# Reading a minibinder's interface with a DUF1090 protein

A lone leucine sits among the charged and polar side chains of a mostly helical site on the target, a bacterial DUF1090 domain-containing protein. The binder is an 82-residue miniprotein.

Target: MSMLLLAGQAYGSEAVGCKARQQAVKEQLVFAKAHDNADQVAGLERALRNIETHCTDAGLFKEQQQRVAELKEQVNERLVELQNARVTGKPDKIAKKQAKLEEAQTKLLAAQRELDALSKLIKP

Starting binder: SSSAAFQALRYLAQNPEAPVADFIAVARQLADEHADDLTIRQLQRVLGSIEAVRKRTDDPKERAQLERLFGQFKEQLAAELD

Predicted complex (target, then binder):
Amino acid sequence: MSMLLLAGQAYGSEAVGCKARQQAVKEQLVFAKAHDNADQVAGLERALRNIETHCTDAGLFKEQQQRVAELKEQVNERLVELQNARVTGKPDKIAKKQAKLEEAQTKLLAAQRELDALSKLIKP
Amino acid sequence: SSSAAFQALRYLAQNPEAPVADFIAVARQLADEHADDLTIRQLQRVLGSIEAVRKRTDDPKERAQLERLFGQFKEQLAAELD
Repeated sequence: MSMLLLAGQAYGSEAVGCKARQQAVKEQLVFAKAHDNADQVAGLERALRNIETHCTDAGLFKEQQQRVAELKEQVNERLVELQNARVTGKPDKIAKKQAKLEEAQTKLLAAQRELDALSKLIKP
Repeated sequence: SSSAAFQALRYLAQNPEAPVADFIAVARQLADEHADDLTIRQLQRVLGSIEAVRKRTDDPKERAQLERLFGQFKEQLAAELD
């Protein structure tokens, strides 16, 4: 487990939003320049300009709302798959479907936390 | 991600103006990189999307690519169902 991700440090939710995306690309640029990877530098500089020109926190929030809705649908679909596997009584199928459900639930929870963090960025 | 690729696939299937080549590229990426992340419902929707695009595809090369992709997703679906 990366301690840097848990530290989320400054104030927990600043790891989201356009500013956070800019900072992440800038940090990657430092690494790419230090290793003289010219193709990576060019790609990262293009990505940074795109973020500076086109990114809005409101847009990210709307995209994240859609992602949360899609993940909720996937959790429901995985629940049905688990229920069907339990009817068959096949232990390996049940274990596989239970693991897929837990994975989907974990992704949904992470996406909901990101949505909550984005909502705080766009509220006055 | 698999959600983004899946949604792009559905959009391209529903848009008759979208190039068939774009649909094929996204479907191939989904098959190669994300197939085991798809739910049974998503696999069924992918198969339906391939059929919808095939119905409007005249080029024999593109039709052959679509048939190959259909077979790949059908095999994945069968593995998930027993």

All structures and outcomes here are computed, and none is a binding measurement. Each candidate makes swaps in the binder and is compared with the working design, the best so far, which it replaces only by ranking higher.

## Candidate 1

What does Q14N do in a loop?

Prediction: The swap is tolerated, with the ranking about level. Neither glutamine nor the shorter asparagine touches the target steadily, and the starting binder remains the working design.

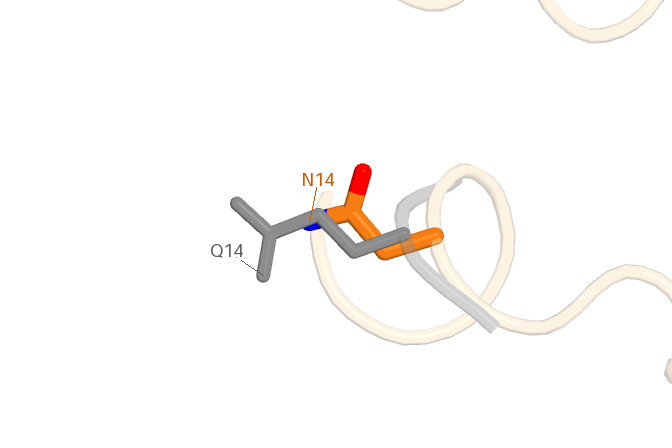
Q14N is shown with the old side chain gray and the new one orange; target residues would be blue, but none is near enough. Dashes in these pictures mark polar contacts in a single prediction; some don't hold up in repeat predictions, and the text doesn't count them.

## Candidate 2

How does V53A fare in helix 3?

Prediction: The effect is neutral. The side chain shrinks at a position with no lasting target contact either way, and V53 stays.

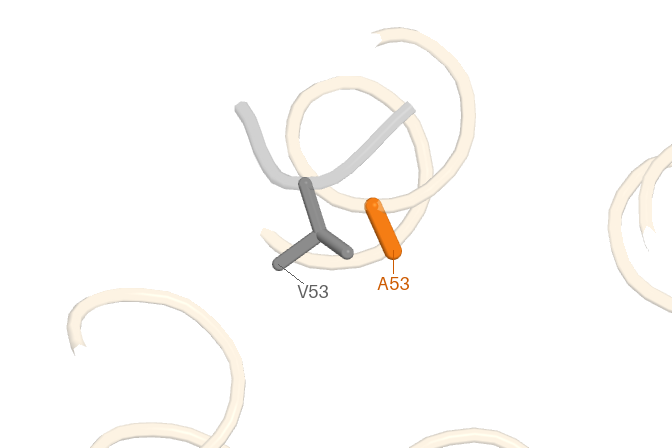
V53A, with no target residue close enough to draw.

## Candidate 3

What follows from K55R in helix 3?

Prediction: The ranking is essentially unchanged. Both residues are positive and neither engages the target, so K55 is kept.

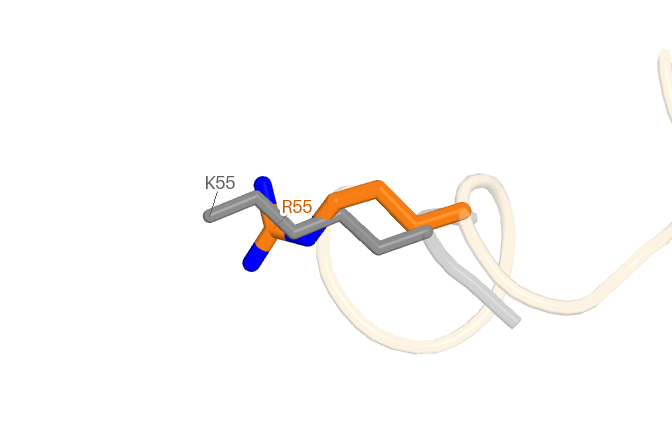
K55R, with no target residue nearby.

## Candidate 4

What does L38A+R41Q+R45N+D82S do?

Prediction: The set is severely damaging, leaving no reliable placement for the binder. Binder R41 had rested against target E77, and D82 had formed a salt bridge with target K90. L38 only grazed target R78, as R45 did E73 and E77. Losing three charges that face opposite ones may explain the result, but no single swap can be blamed.

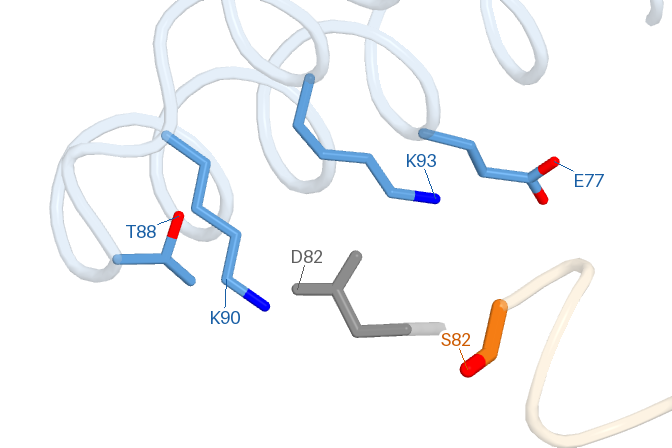
D82S, overlaid on the earlier pose, with target E77, T88, K90 and K93.

## Candidate 5

How does D22E fare in helix 2?

Prediction: It ranks lower. Neither acid has a steady partner on the target, so the contacts do not explain the drop.

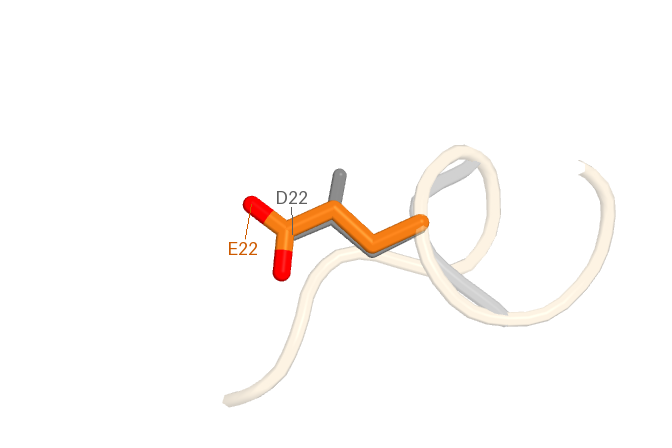
D22E, with the old binder overlaid on the new pose and no target residue nearby.

## Candidate 6

What follows from S3D near the N-terminus?

Prediction: The swap is advantageous and enters the working design. Serine only brushed target E70 and Q74. Aspartate lies against target R67, forms salt bridges with R67 and K107, and hydrogen-bonds to Q74. Elsewhere, binder D36 gains salt bridges to target K96 and K100. A negative charge probably suits this basic patch.

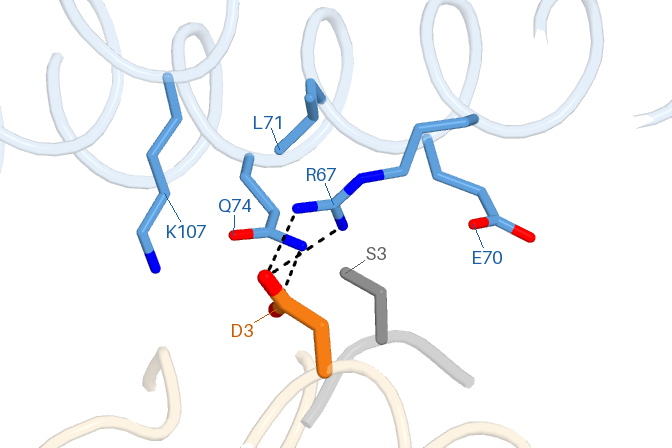
S3D beside target R67, E70, L71, Q74 and K107.

## Candidate 7

What does D36T+L38V+I40R+R45P do?

Prediction: It scores far below the working design, and the binder's placement becomes uncertain. Binder D36 had paired with target K96 and K100, and R45 with target E73. I40 had packed against target E81 and shared a backbone hydrogen bond with it, while L38 skimmed R78. The lost charges, the replaced isoleucine and a proline inside helix 3 could each contribute.

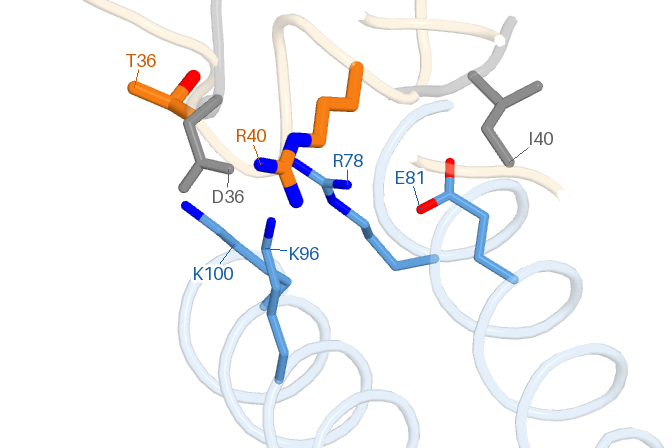
D36T and I40R, overlaid on the earlier pose, with target R78, E81, K96 and K100.

## Candidate 8

How does D36S+D37I+I40L+E80G fare?

Prediction: The effect is strongly negative, and no dependable complex emerges. Binder D36, D37 and E80 had together formed salt bridges to target K96, K97 and K100. Removing all three acids plausibly leaves these lysines unpaired, but the residue against target E81 changes too, so the causes cannot be separated.

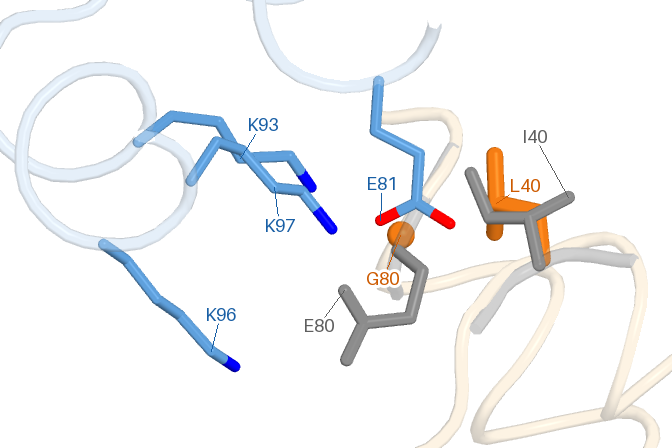
E80G and I40L, overlaid on the earlier pose, with target E81, K93, K96 and K97.

## Candidate 9

What follows from D3N+R10K+I40L+D82N?

Prediction: It ranks much lower, with no trustworthy pose. Neutral asparagines cannot reproduce the salt bridges from binder D3 to target R67 and K107, or from D82 to target K90. R10 had no steady contact to lose. I40L again alters the side chain against target E81, so the lost charges may not be the cause.

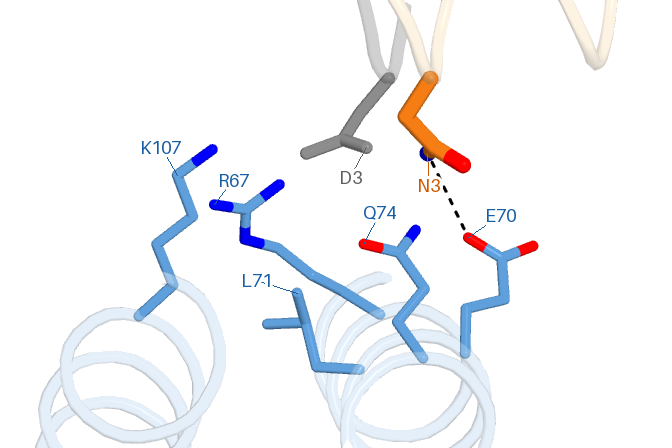
D3N beside target R67, E70, L71, Q74 and K107.

## Candidate 10

What does N15P+P16E+Q44E+A79E do?

Prediction: The modelled interaction gets stronger, and all four swaps join S3D in the working design. None of the new residues touches the target steadily, and position 79 gives up a backbone hydrogen bond to target K93.

The gains lie in helix 1, where binder F6 now packs against target E70 and L71, and R10 against Q66. Meanwhile, binder D3 loses its bonds to target Q74 and K107, and D36 its salt bridge to K96. The benefit seems indirect, perhaps a shift in how the binder sits, and no one swap can take the credit.

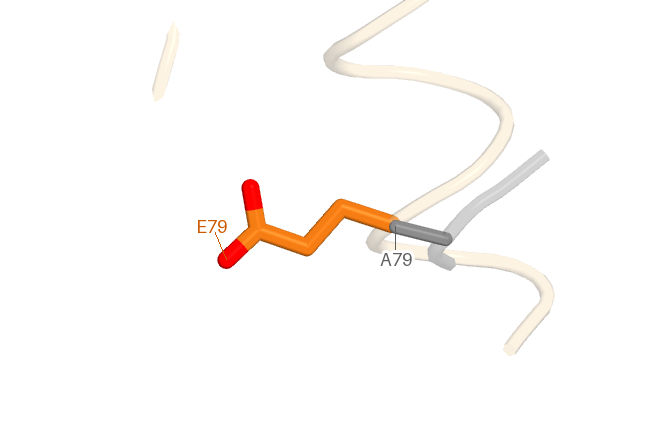
A79E, with no target residue close enough to draw.

## Candidate 11

How does E80D fare in helix 4?

Prediction: The swap is highly damaging. Despite lying near the like-charged target E81, glutamate had a salt bridge to target K97 and backbone hydrogen bonds with K93 and K97. Aspartate keeps only the backbone bond with K97. Binder F6 also loses target E70 and L71, and R10 loses Q66. Since the charge is unchanged, the shorter reach is the likely problem.

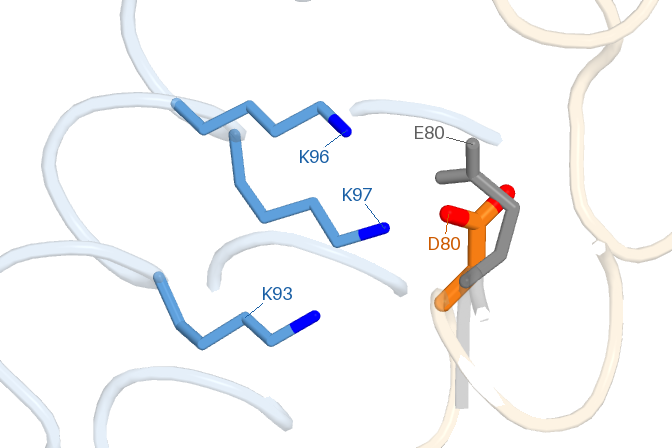
E80D beside target K93, K96 and K97.

## Candidate 12

What follows from A5Q+F6E+P15S+G71E?

Prediction: The modelled interaction gets much weaker. Of these binder positions, only F6 had steady contacts, with target E70, L71 and Q74, and glutamate keeps none. Binder R10 also parts from target Q66, and R45 from E73. An acid seems ill suited to a leucine and a glutamate, though the other swaps may contribute.

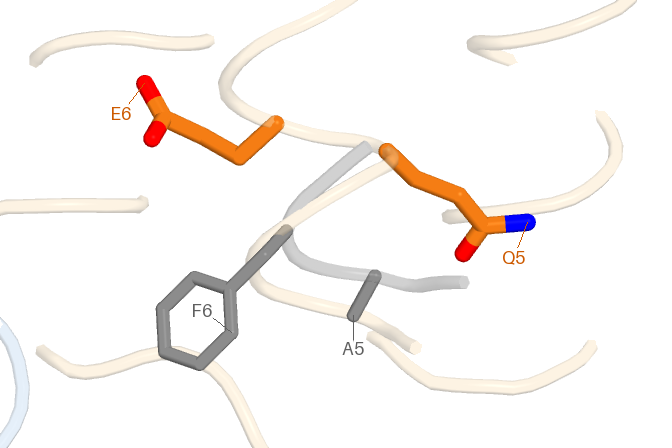
F6E and A5Q, with the old binder overlaid on the new pose and no target residue nearby.

## Candidate 13

What does F6P+R10G+D37E+Q42E do?

Prediction: It scores far below the working design. Binder P6 merely grazes target R67 and E70, while G10 loses arginine's packing against Q66 and E70 and its salt bridge to E70. Binder E37 keeps the backbone hydrogen bond with target R78 but drops the salt bridge to K100. E42 gains a hydrogen bond to target Q74, yet sits near the like-charged E77. Proline and glycine may also unsettle helix 1, and the blame cannot be divided.

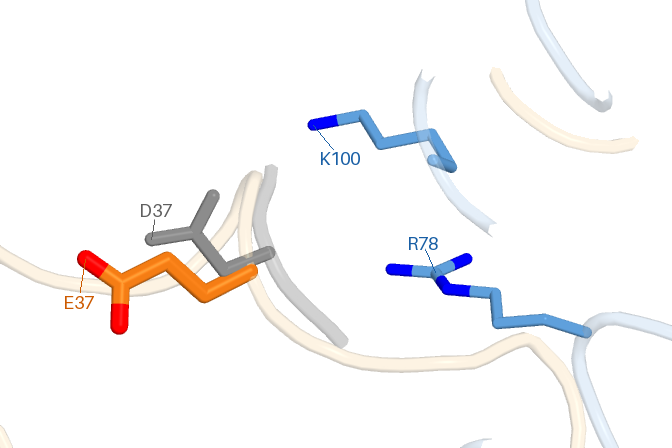
D37E beside target R78 and K100.

## Candidate 14

How does E80N fare in helix 4?

Prediction: The effect is sharply negative, and the binder has no convincing placement. Asparagine is both shorter than glutamate and neutral, so it cannot form the salt bridge to target K97. Together with E80D and the set containing E80G, this suggests that the position needs a long acidic side chain.

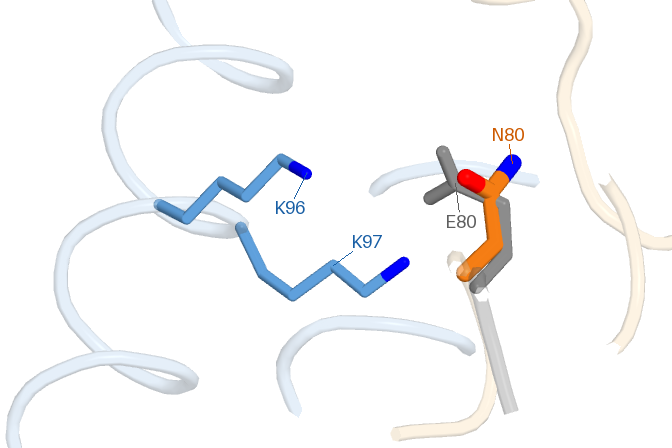
E80N, overlaid on the earlier pose, with target K96 and K97.

## Candidate 15

What follows from F6Y in helix 1?

Prediction: It ranks lower. Tyrosine holds none of phenylalanine's contacts with target E70, L71 and Q74. Binder R10 loses its packing with Q66 and salt bridge to E70, and T39 its packing with Q74. Binder D3 regains target Q74 and K107, evidently without compensating. The added hydroxyl may be too bulky or polar for this spot.

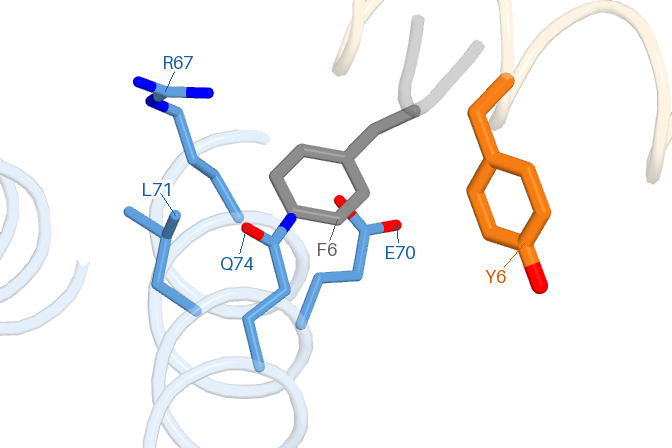
F6Y beside target R67, E70, L71 and Q74.

## Candidate 16

What does I40L do in helix 3?

Prediction: The swap is severely damaging, and no reliable pose remains. Isoleucine had packed against target E81, with a backbone hydrogen bond alongside. Leucine is equally large and hydrophobic but branches farther from the backbone, so shape probably matters. This swap alone could account for the outcomes of candidates 8 and 9.

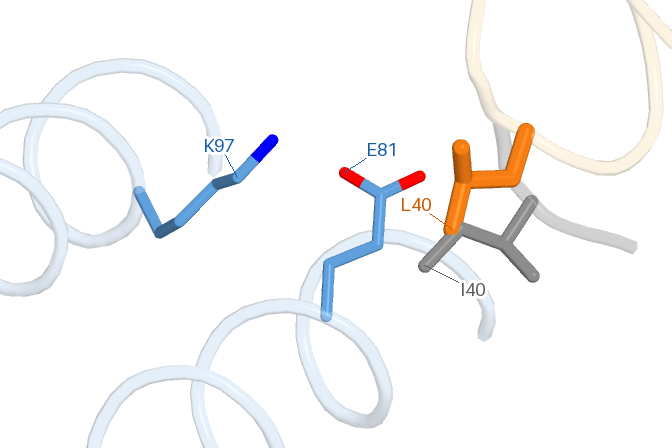
I40L, overlaid on the earlier pose, with target E81 and K97.

## What this target wants

The best design is candidate 10, carrying S3D+N15P+P16E+Q44E+A79E. It ranks far above the starting binder, and its interface is predicted with confidence.

Final binder: SSDAAFQALRYLAQPEEAPVADFIAVARQLADEHADDLTIRQLERVLGSIEAVRKRTDDPKERAQLERLFGQFKEQLAEELD

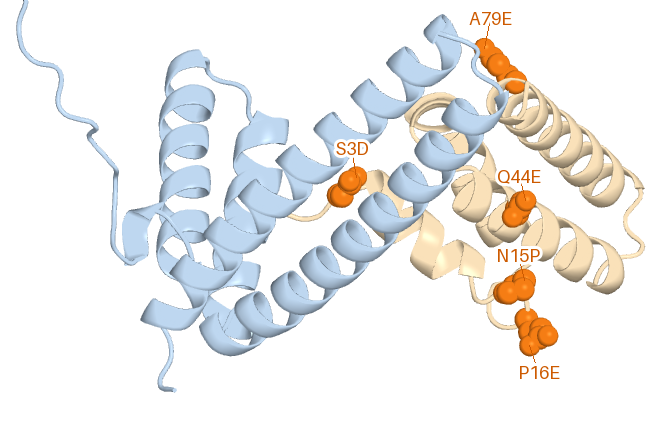
The final complex, with the target pale blue, the binder pale orange and side chains that differ from the start as orange spheres.

Single swaps give the firmest guidance. The predictions favor isoleucine at binder position 40 against target E81, glutamate at 80 reaching target K97, and phenylalanine at 6 against target E70, L71 and Q74. They also favor aspartate over serine at 3, beside target R67, although its salt bridges do not persist in the final model.

Complementary charges surround these positions: binder R10 pairs with target E70, R45 with E73 and E77, D37 with K100, and D82 with K90. Binder R41 rests against target E77, the small polar T39 hydrogen-bonds to that same glutamate, and D36 and L81 share backbone bonds with target K100 and K93. None of these residues is tested alone, so their individual importance is less certain.

The predictions argue against shortening E80, reshaping I40, adding polarity to F6 or stripping several paired charges at once. Even similar residues can be poor substitutes here, and swaps without any target contact can still move the ranking in either direction.